Fitting a minibinder to elongation factor P

How can a helix grip a surface where greasy and aromatic side chains lie among acidic ones? It must cover the nonpolar patches without burying a charge that has no partner. That is the problem at this site on bacterial elongation factor P, formed by strands and their adjoining loops. All structures and binding changes here come from a computational model, and none is measured.

The target sequence: MRAGELKVGTFVEIENRIYEVVSFERQKIAQRQPHIKVKLKDTVSGRVIERTFVSSDEINAPDVLIRYANFVYKDKDQYVFMDTETYEEYRFTESQTEDIKDWFIEGIQFQIIVANGSPIAVRLPKVIEIEVIDTPPGVRGDTESGGSKPATLSNGVVIQVPLHIKKGDKIKVNPETREYIGRA

The starting binder, 65 residues long: SDKLLIARLEETLAEVEKAEDMSPYADELQTLQKEVQASGGAVSPELRRRIYKAMFKAEREKAKQ

This is the structural model for those sequences.
Amino acid sequence: MRAGELKVGTFVEIENRIYEVVSFERQKIAQRQPHIKVKLKDTVSGRVIERTFVSSDEINAPDVLIRYANFVYKDKDQYVFMDTETYEEYRFTESQTEDIKDWFIEGIQFQIIVANGSPIAVRLPKVIEIEVIDTPPGVRGDTESGGSKPATLSNGVVIQVPLHIKKGDKIKVNPETREYIGRA
Amino acid sequence: SDKLLIARLEETLAEVEKAEDMSPYADELQTLQKEVQASGGAVSPELRRRIYKAMFKAEREKAKQ
């Protein structure tokens, strides 16, 4: 495909790595073809890189499908997800998922990136509901201080929450950013 | 108890897996899956796979009606 055809959400292959376009900017250059400055998210590592292309540059477009699967169980050193439509199993090793495996909660739906017929990555959802299992006492709600406190979630992850959150509350969080979103 | 849950799973799954239409079982399968989640790992990986597959298939068949 031509670089001028890139859009947010397009998948590209560069140096045997598959990336997703997460932003792009057209740069007007007098008397020349426009340049396209793109931020590319590595589908495996999640790292974001920046590349600049001329609109006429040829870029490989891999065959990518996004599948939806629930985490089902851990089998030895593999995390197993089941496709909610095809019932196909997608398996990822602990080393493939080191940074995100704490968020693999049974029954939660994840995106599976399938490239050229093979599952290559699992992506965290933007929002999950999770229980707070420990947090210090806070002050009364409606405090003007806007303070925060640590809370331990049922998966062992610690995040900052508002002072009104108490042990046993179900909350919404963004697992990728580890940010409190709201009450469930 | 965990033994009672496992027995109910095996009995229900055997019945559902033989059915031509799983949609009537969708609510029961959801209830069983929630009990499996609450059991904290007492249910084998094989039974977990079976309950999730049956539940997803039943919901999909129900949605086609």

The binder's third helix lies across target Val72, Tyr73, Met82 and Tyr87, with target Glu85, Glu89 and Glu106 around them, while binder Gln37 reaches Glu106 from the second helix. Each round edits the best binder so far, called the template, and is compared with it.

Round 1. How does binding shift, if at all, with R48K/K53N? Prediction: it shifts downward. In the template, binder Arg48 rests on target Tyr73 and forms a salt bridge with Glu106, while binder Lys53 lies against target Met82 and Tyr87. The variant cannot be placed reliably. Both replacements shorten a side chain's reach, and either could be responsible.

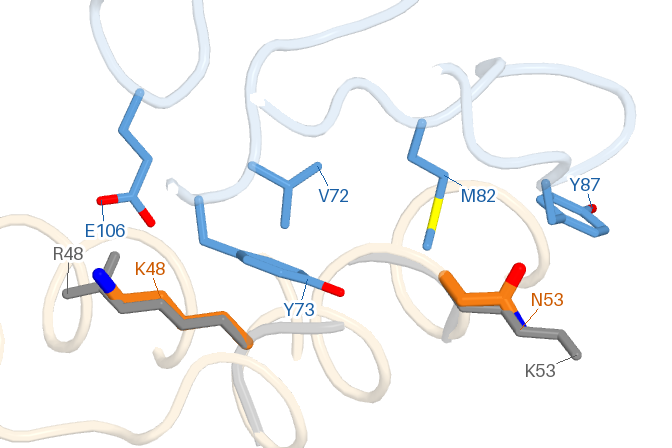
R48K/K53N overlaid on the earlier pose near target Tyr73, Met82, Tyr87 and Glu106, with old side chains gray, new ones orange and target residues blue. The close-ups each come from a single predicted structure, whose polar contacts are dashed; the description keeps to bonds found in a majority of the models.

Round 2. Should R49Y/F56L be considered a downgrade from the template? Prediction: yes, a large one. Binder Arg49 hydrogen-bonds to target Tyr73, touches Met82 and pairs with Glu89; binder Phe56 covers target Asn70, Met82, Thr84 and Tyr87. No trustworthy pose emerges. Tyrosine cannot supply the salt bridge, though the two edits are not separated here.

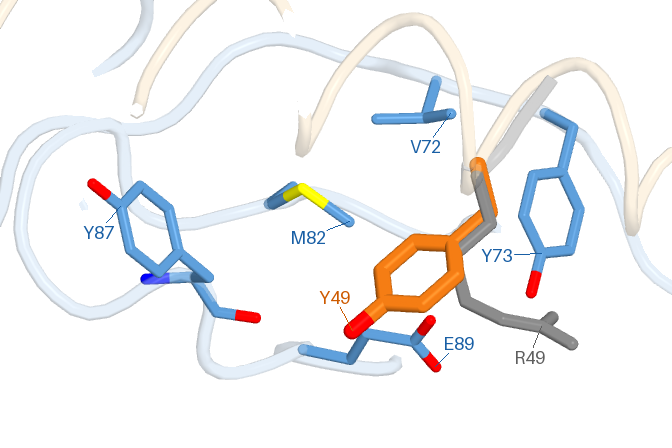
R49Y overlaid on the earlier pose near target Tyr73, Met82 and Glu89.

Round 3. Does P45R make a better, worse or equivalent binder? Prediction: a worse binder. Binder Pro45 sits against target Tyr73, and with arginine there the placement becomes uncertain. A long cation may be unwelcome so near target Lys74.

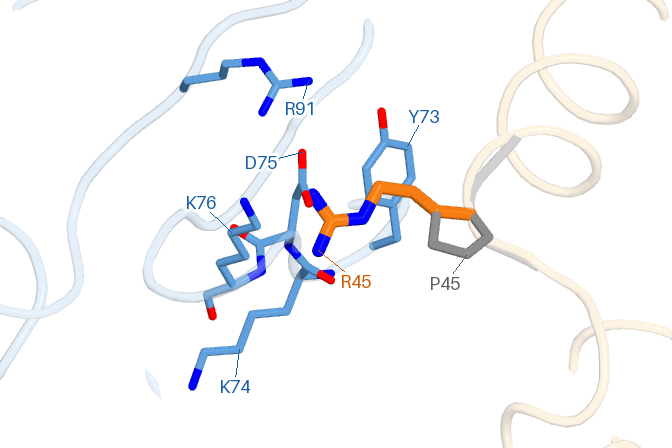
P45R overlaid on the earlier pose near target Tyr73, Lys74 and Asp75.

Round 4. What would you anticipate from K53V? Prediction: a steep decline in binding. The model finds no convincing pose. Lysine's long hydrocarbon stem can lie across target Met82 and Tyr87, whereas valine is probably too short, and is also less suited to a helix.

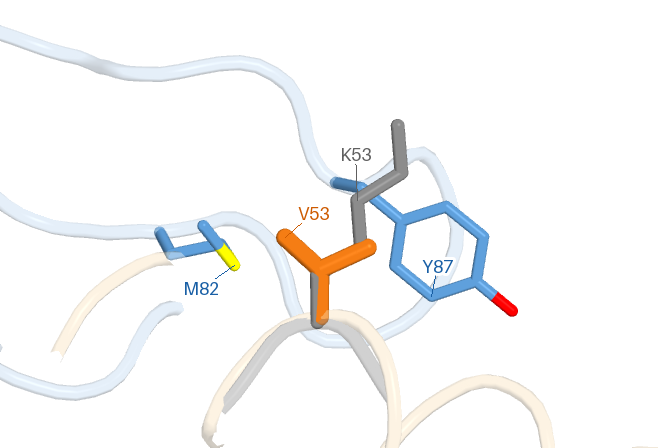
K53V overlaid on the earlier pose beside target Met82 and Tyr87.

Round 5. Does Y52N/F56Y leave binding unchanged? Prediction: no, it goes down. Binder Tyr52 contacts target Val72 and hydrogen-bonds to Glu106 and the Gly107 backbone. Asparagine offers less surface, and tyrosine at binder position 56 brings a hydroxyl to a largely nonpolar contact. With the pose unresolved, neither can be singled out.

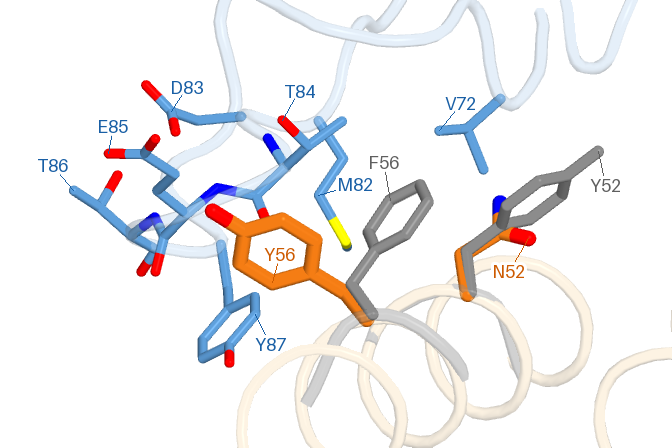
Y52N/F56Y overlaid on the earlier pose near target Val72, Met82, Thr84 and Tyr87.

Round 6. Does P45N tighten or loosen the complex? Prediction: it tightens the complex. Binder Asn45 rests on target Tyr73 just as proline did, so the contacts do not explain the gain. P45N joins the template.

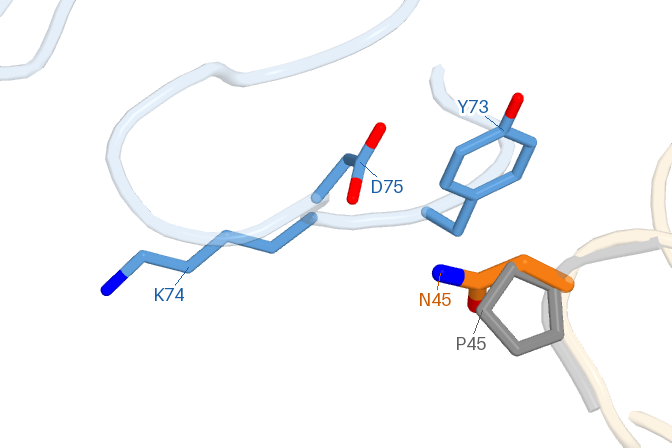
P45N beside target Tyr73, Lys74 and Asp75.

Round 7. Which way does Y52H/F56W move binding? Prediction: sharply downward. No dependable pose remains. Histidine may fall short of the hydrogen bonds that binder Tyr52 makes, and tryptophan may crowd target Met82 and Tyr87.

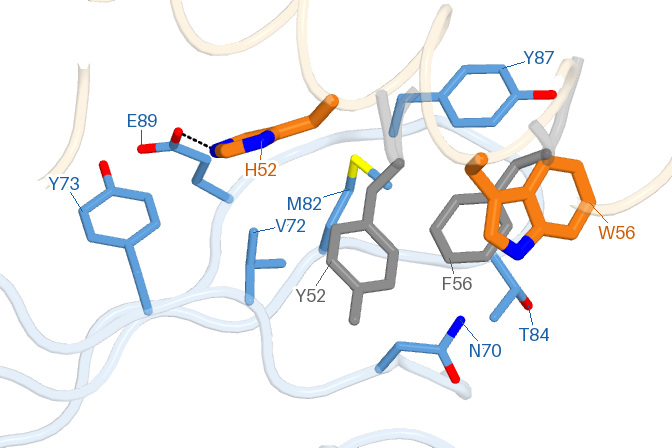
Y52H/F56W with target Asn70, Val72, Met82 and Tyr87.

Round 8. Is R48Y/K53N a step down from the template? Prediction: yes, a long step down. The variant has no reliable placement. Binder position 48 gives up the charge that pairs with target Glu106, and binder Lys53 is again shortened. Both edits may contribute.

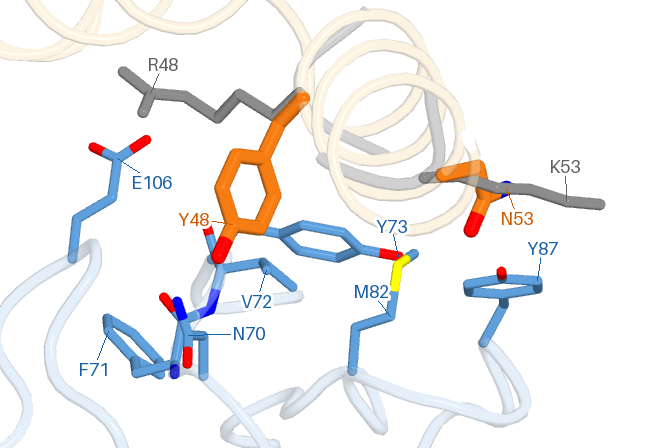
R48Y/K53N overlaid on the earlier pose near target Tyr73, Met82, Tyr87 and Glu106.

Round 9. Is the Y52Q binder better, worse or equivalent? Prediction: roughly equivalent. Binder Gln52 loses the hydrogen bonds to target Glu106 and Gly107 but keeps Val72 and reaches Met82, while binder Phe56 picks up target Asp83. The ring and its hydrogen bonds appear replaceable. The template keeps Tyr52.

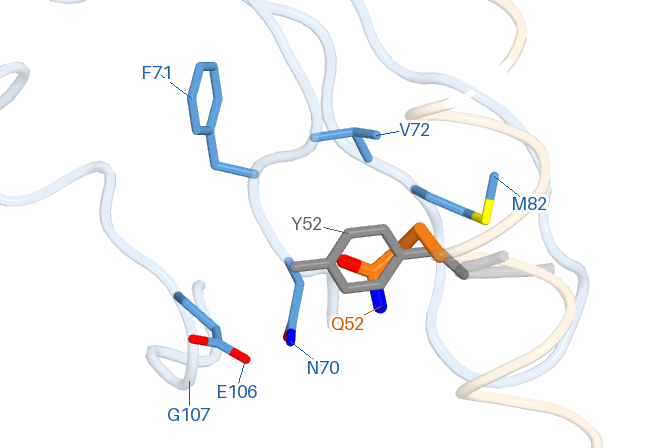
Y52Q among target Val72, Met82, Glu106 and Gly107.

Round 10. If you tried Y52Q/F56L, what would you expect? Prediction: improved binding. Binder Leu56 still covers target Met82, Thr84 and Tyr87 but releases Asn70, which now hydrogen-bonds to binder Gln52. Since Y52Q alone is neutral, leucine makes the difference in this pairing, perhaps by leaving glutamine room. That also casts suspicion on R49Y in round 2. Both Y52Q and F56L enter the template.

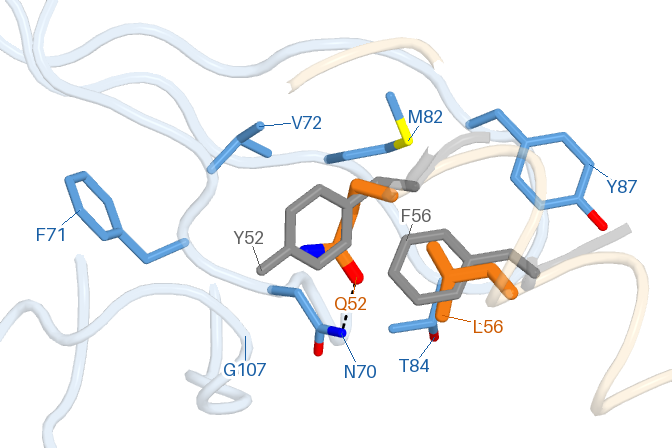
Y52Q/F56L near target Asn70, Val72, Met82, Thr84 and Tyr87.

Round 11. Does binding stay the same with N45E/L56Q? Prediction: no, it falls a long way. The pose becomes uncertain. One edit puts a charge beside target Tyr73, and the other sets a polar amide where leucine covers Met82 and Tyr87. Either could be costly.

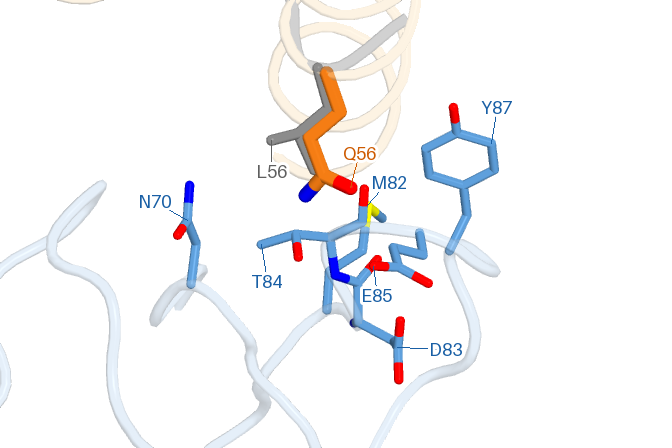
L56Q overlaid on the earlier pose near target Met82, Thr84 and Tyr87.

Round 12. Is the complex tighter or looser with L56F/K57P? Prediction: much looser. Binder Lys57 had rested on target Tyr87, and the variant yields no credible pose. Phe56 alongside Gln52 holds a pose in round 9, so proline is the likelier cause: lacking a backbone NH, it disrupts the middle of a helix.

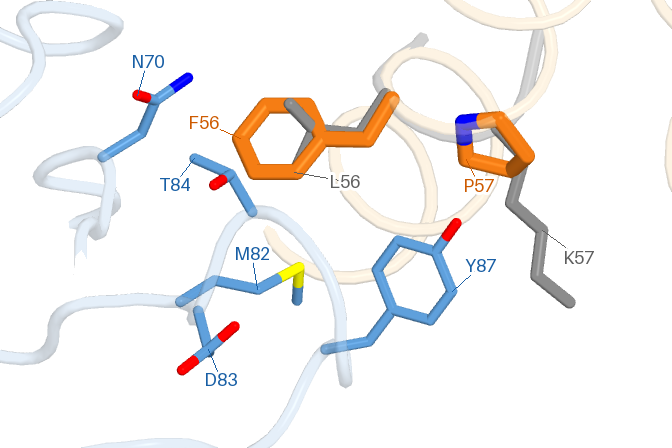
L56F/K57P overlaid on the earlier pose near target Met82, Thr84 and Tyr87.

Round 13. How does binding respond to Q52V/R60N? Prediction: it shifts upward. Binder Val52 trades the hydrogen bond with target Asn70 for nonpolar contact with Met82, keeping Val72. Binder Asn60 leaves target Glu85, where arginine bonded to the backbone, and hydrogen-bonds to Tyr87 and the Thr84 backbone. Elsewhere, binder Lys34 and Arg49 gain contacts with target Glu106 and Glu89 respectively, and binder Arg48 loses its salt bridge. Both edits are carried forward.

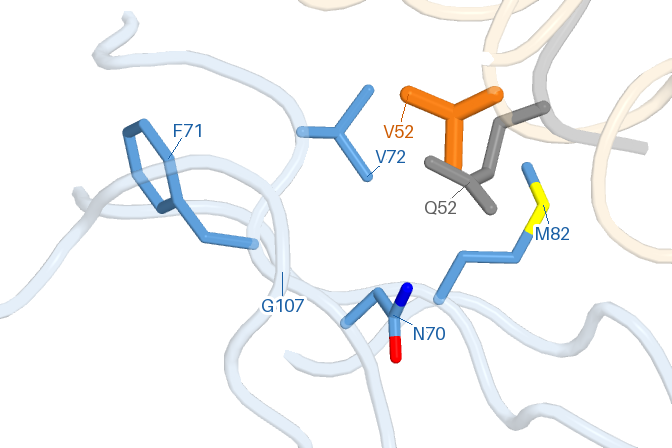
Q52V near target Asn70, Val72 and Met82.

Round 14. Would Q37Y/L56E count as a downgrade? Prediction: yes, a severe one. Binder Gln37 had touched target Ile105 and bonded to the Glu106 backbone. Now the binder docks elsewhere, its Tyr37 hydrogen-bonding to target Asp134 and Thr152 and its Glu56 only grazing Lys167. These new contacts evidently do not make up for leaving the original site.

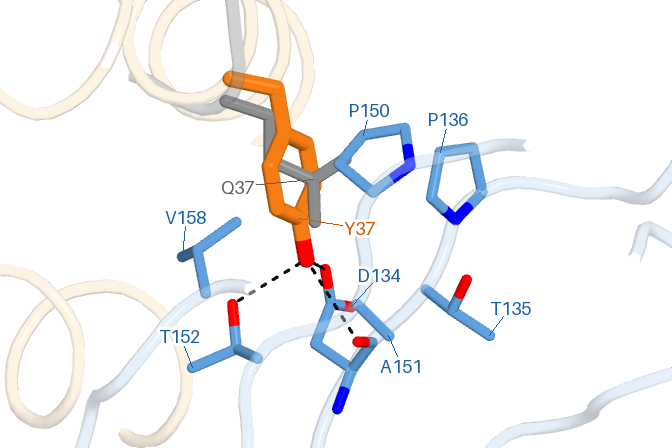
Q37Y near target Asp134, Pro136, Pro150 and Thr152, with the old binder overlaid on the new pose.

Round 15. Evaluate Q30I/L56E: better, worse or equivalent? Prediction: a far worse binder. No firm pose is found. Binder Gln30 only brushes target Glu106, so suspicion falls on L56E, shared with the previous round. Burying a carboxylate against target Met82 and Tyr87 would plausibly be expensive.

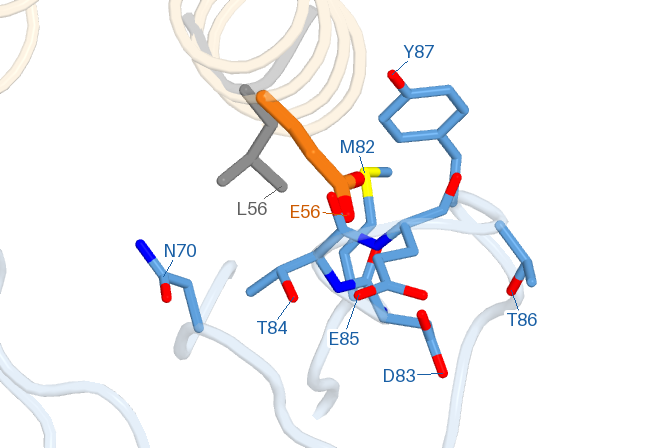
L56E overlaid on the earlier pose near target Met82, Thr84, Glu85 and Tyr87.

Round 16. What outcome would you anticipate for V52Q? Prediction: essentially no change in binding. Binder Gln52 regains target Asn70 and gives up Met82; binder Arg48 recovers its salt bridge as Lys34 leaves target Glu106. This even trade suggests that R60N supplies the gain in round 13. Val52 stays.

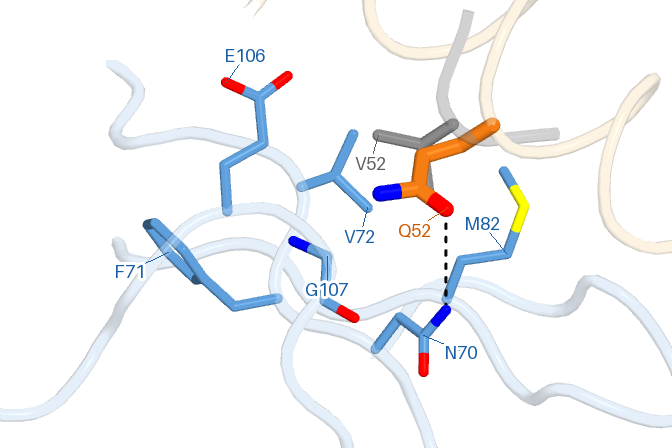
V52Q near target Asn70, Val72 and Met82.

Round 17. Is binding unaffected by V52F/K57Y? Prediction: no, it drops steeply. Binder Phe52 contacts target Asn70 and Val72 but not Met82, binder Tyr57 keeps target Tyr87, and binder Lys34 loses target Glu106. These modest shifts do not explain so large a loss, nor show which edit causes it.

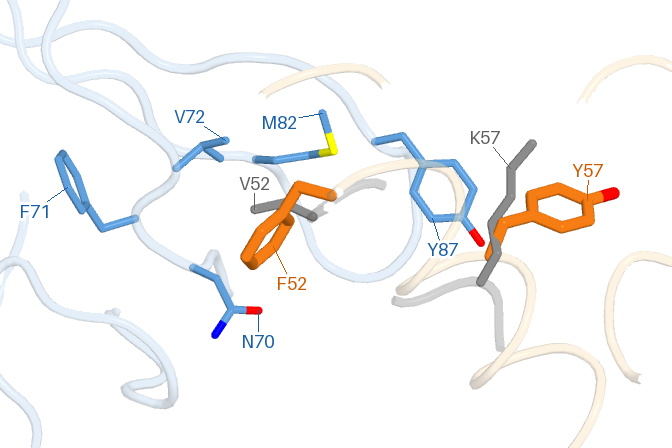
V52F/K57Y near target Asn70, Val72, Met82 and Tyr87.

Round 18. Does Q37I/N60R tighten or loosen the complex? Prediction: neither to any real extent. Binder Ile37 touches target Glu106 without the backbone hydrogen bond, and binder Arg60 returns to target Glu85 without the two bonds asparagine makes. The Arg48 salt bridge reappears as the Lys34 contact goes. The edits may offset each other, so the case for Asn60 stays tentative. The template is retained.

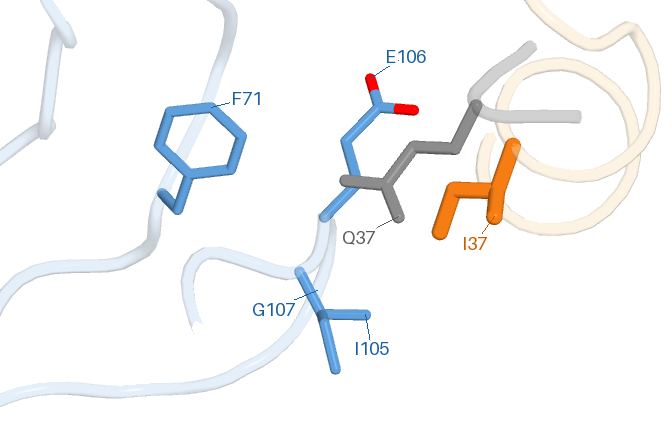
Q37I beside target Ile105, Glu106 and Gly107.

The best design overall is the one from round 13, carrying P45N/Y52V/F56L/R60N. It is predicted to bind far better than the start, with a confidently modelled interface.

Its sequence: SDKLLIARLEETLAEVEKAEDMSPYADELQTLQKEVQASGGAVSNELRRRIVKAMLKAENEKAKQ

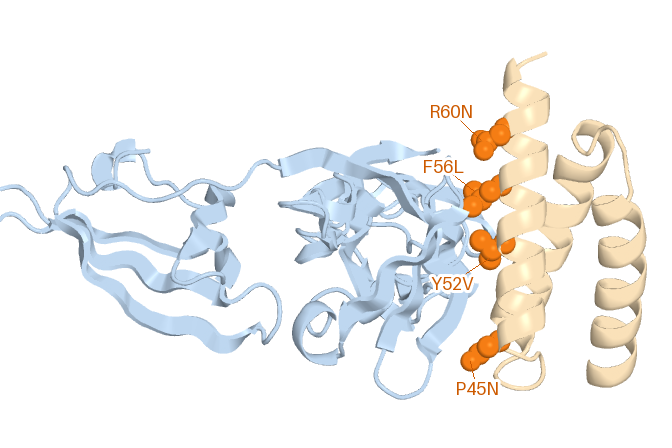
The whole final complex, with the target pale blue, the binder pale orange and side chains that differ from the start as orange spheres.

What does this target want? The predictions favor an unbroken helix covering target Val72, Tyr73, Met82 and Tyr87. On the binder, position 56 does best with a medium-sized nonpolar side chain, leucine, paired with valine or glutamine at 52. Position 53 favors the long stem of lysine. Asparagine is preferred at 45 and, less certainly, at 60, where it bonds to target Thr84 and Tyr87. Binder Arg48 and Arg49, both on target Tyr73, and Lys57, on Tyr87, seem worth keeping, though none is edited alone. Binder Gln37 holds the target's Glu106 loop, but its hydrogen bond appears dispensable.

The predictions argue against arginine at binder position 45 and valine at 53. From paired edits, they also caution against polar, charged or oversized side chains at 56, proline at 57, tyrosine at 48 or 49, and aromatic rings added together at 52 and 57.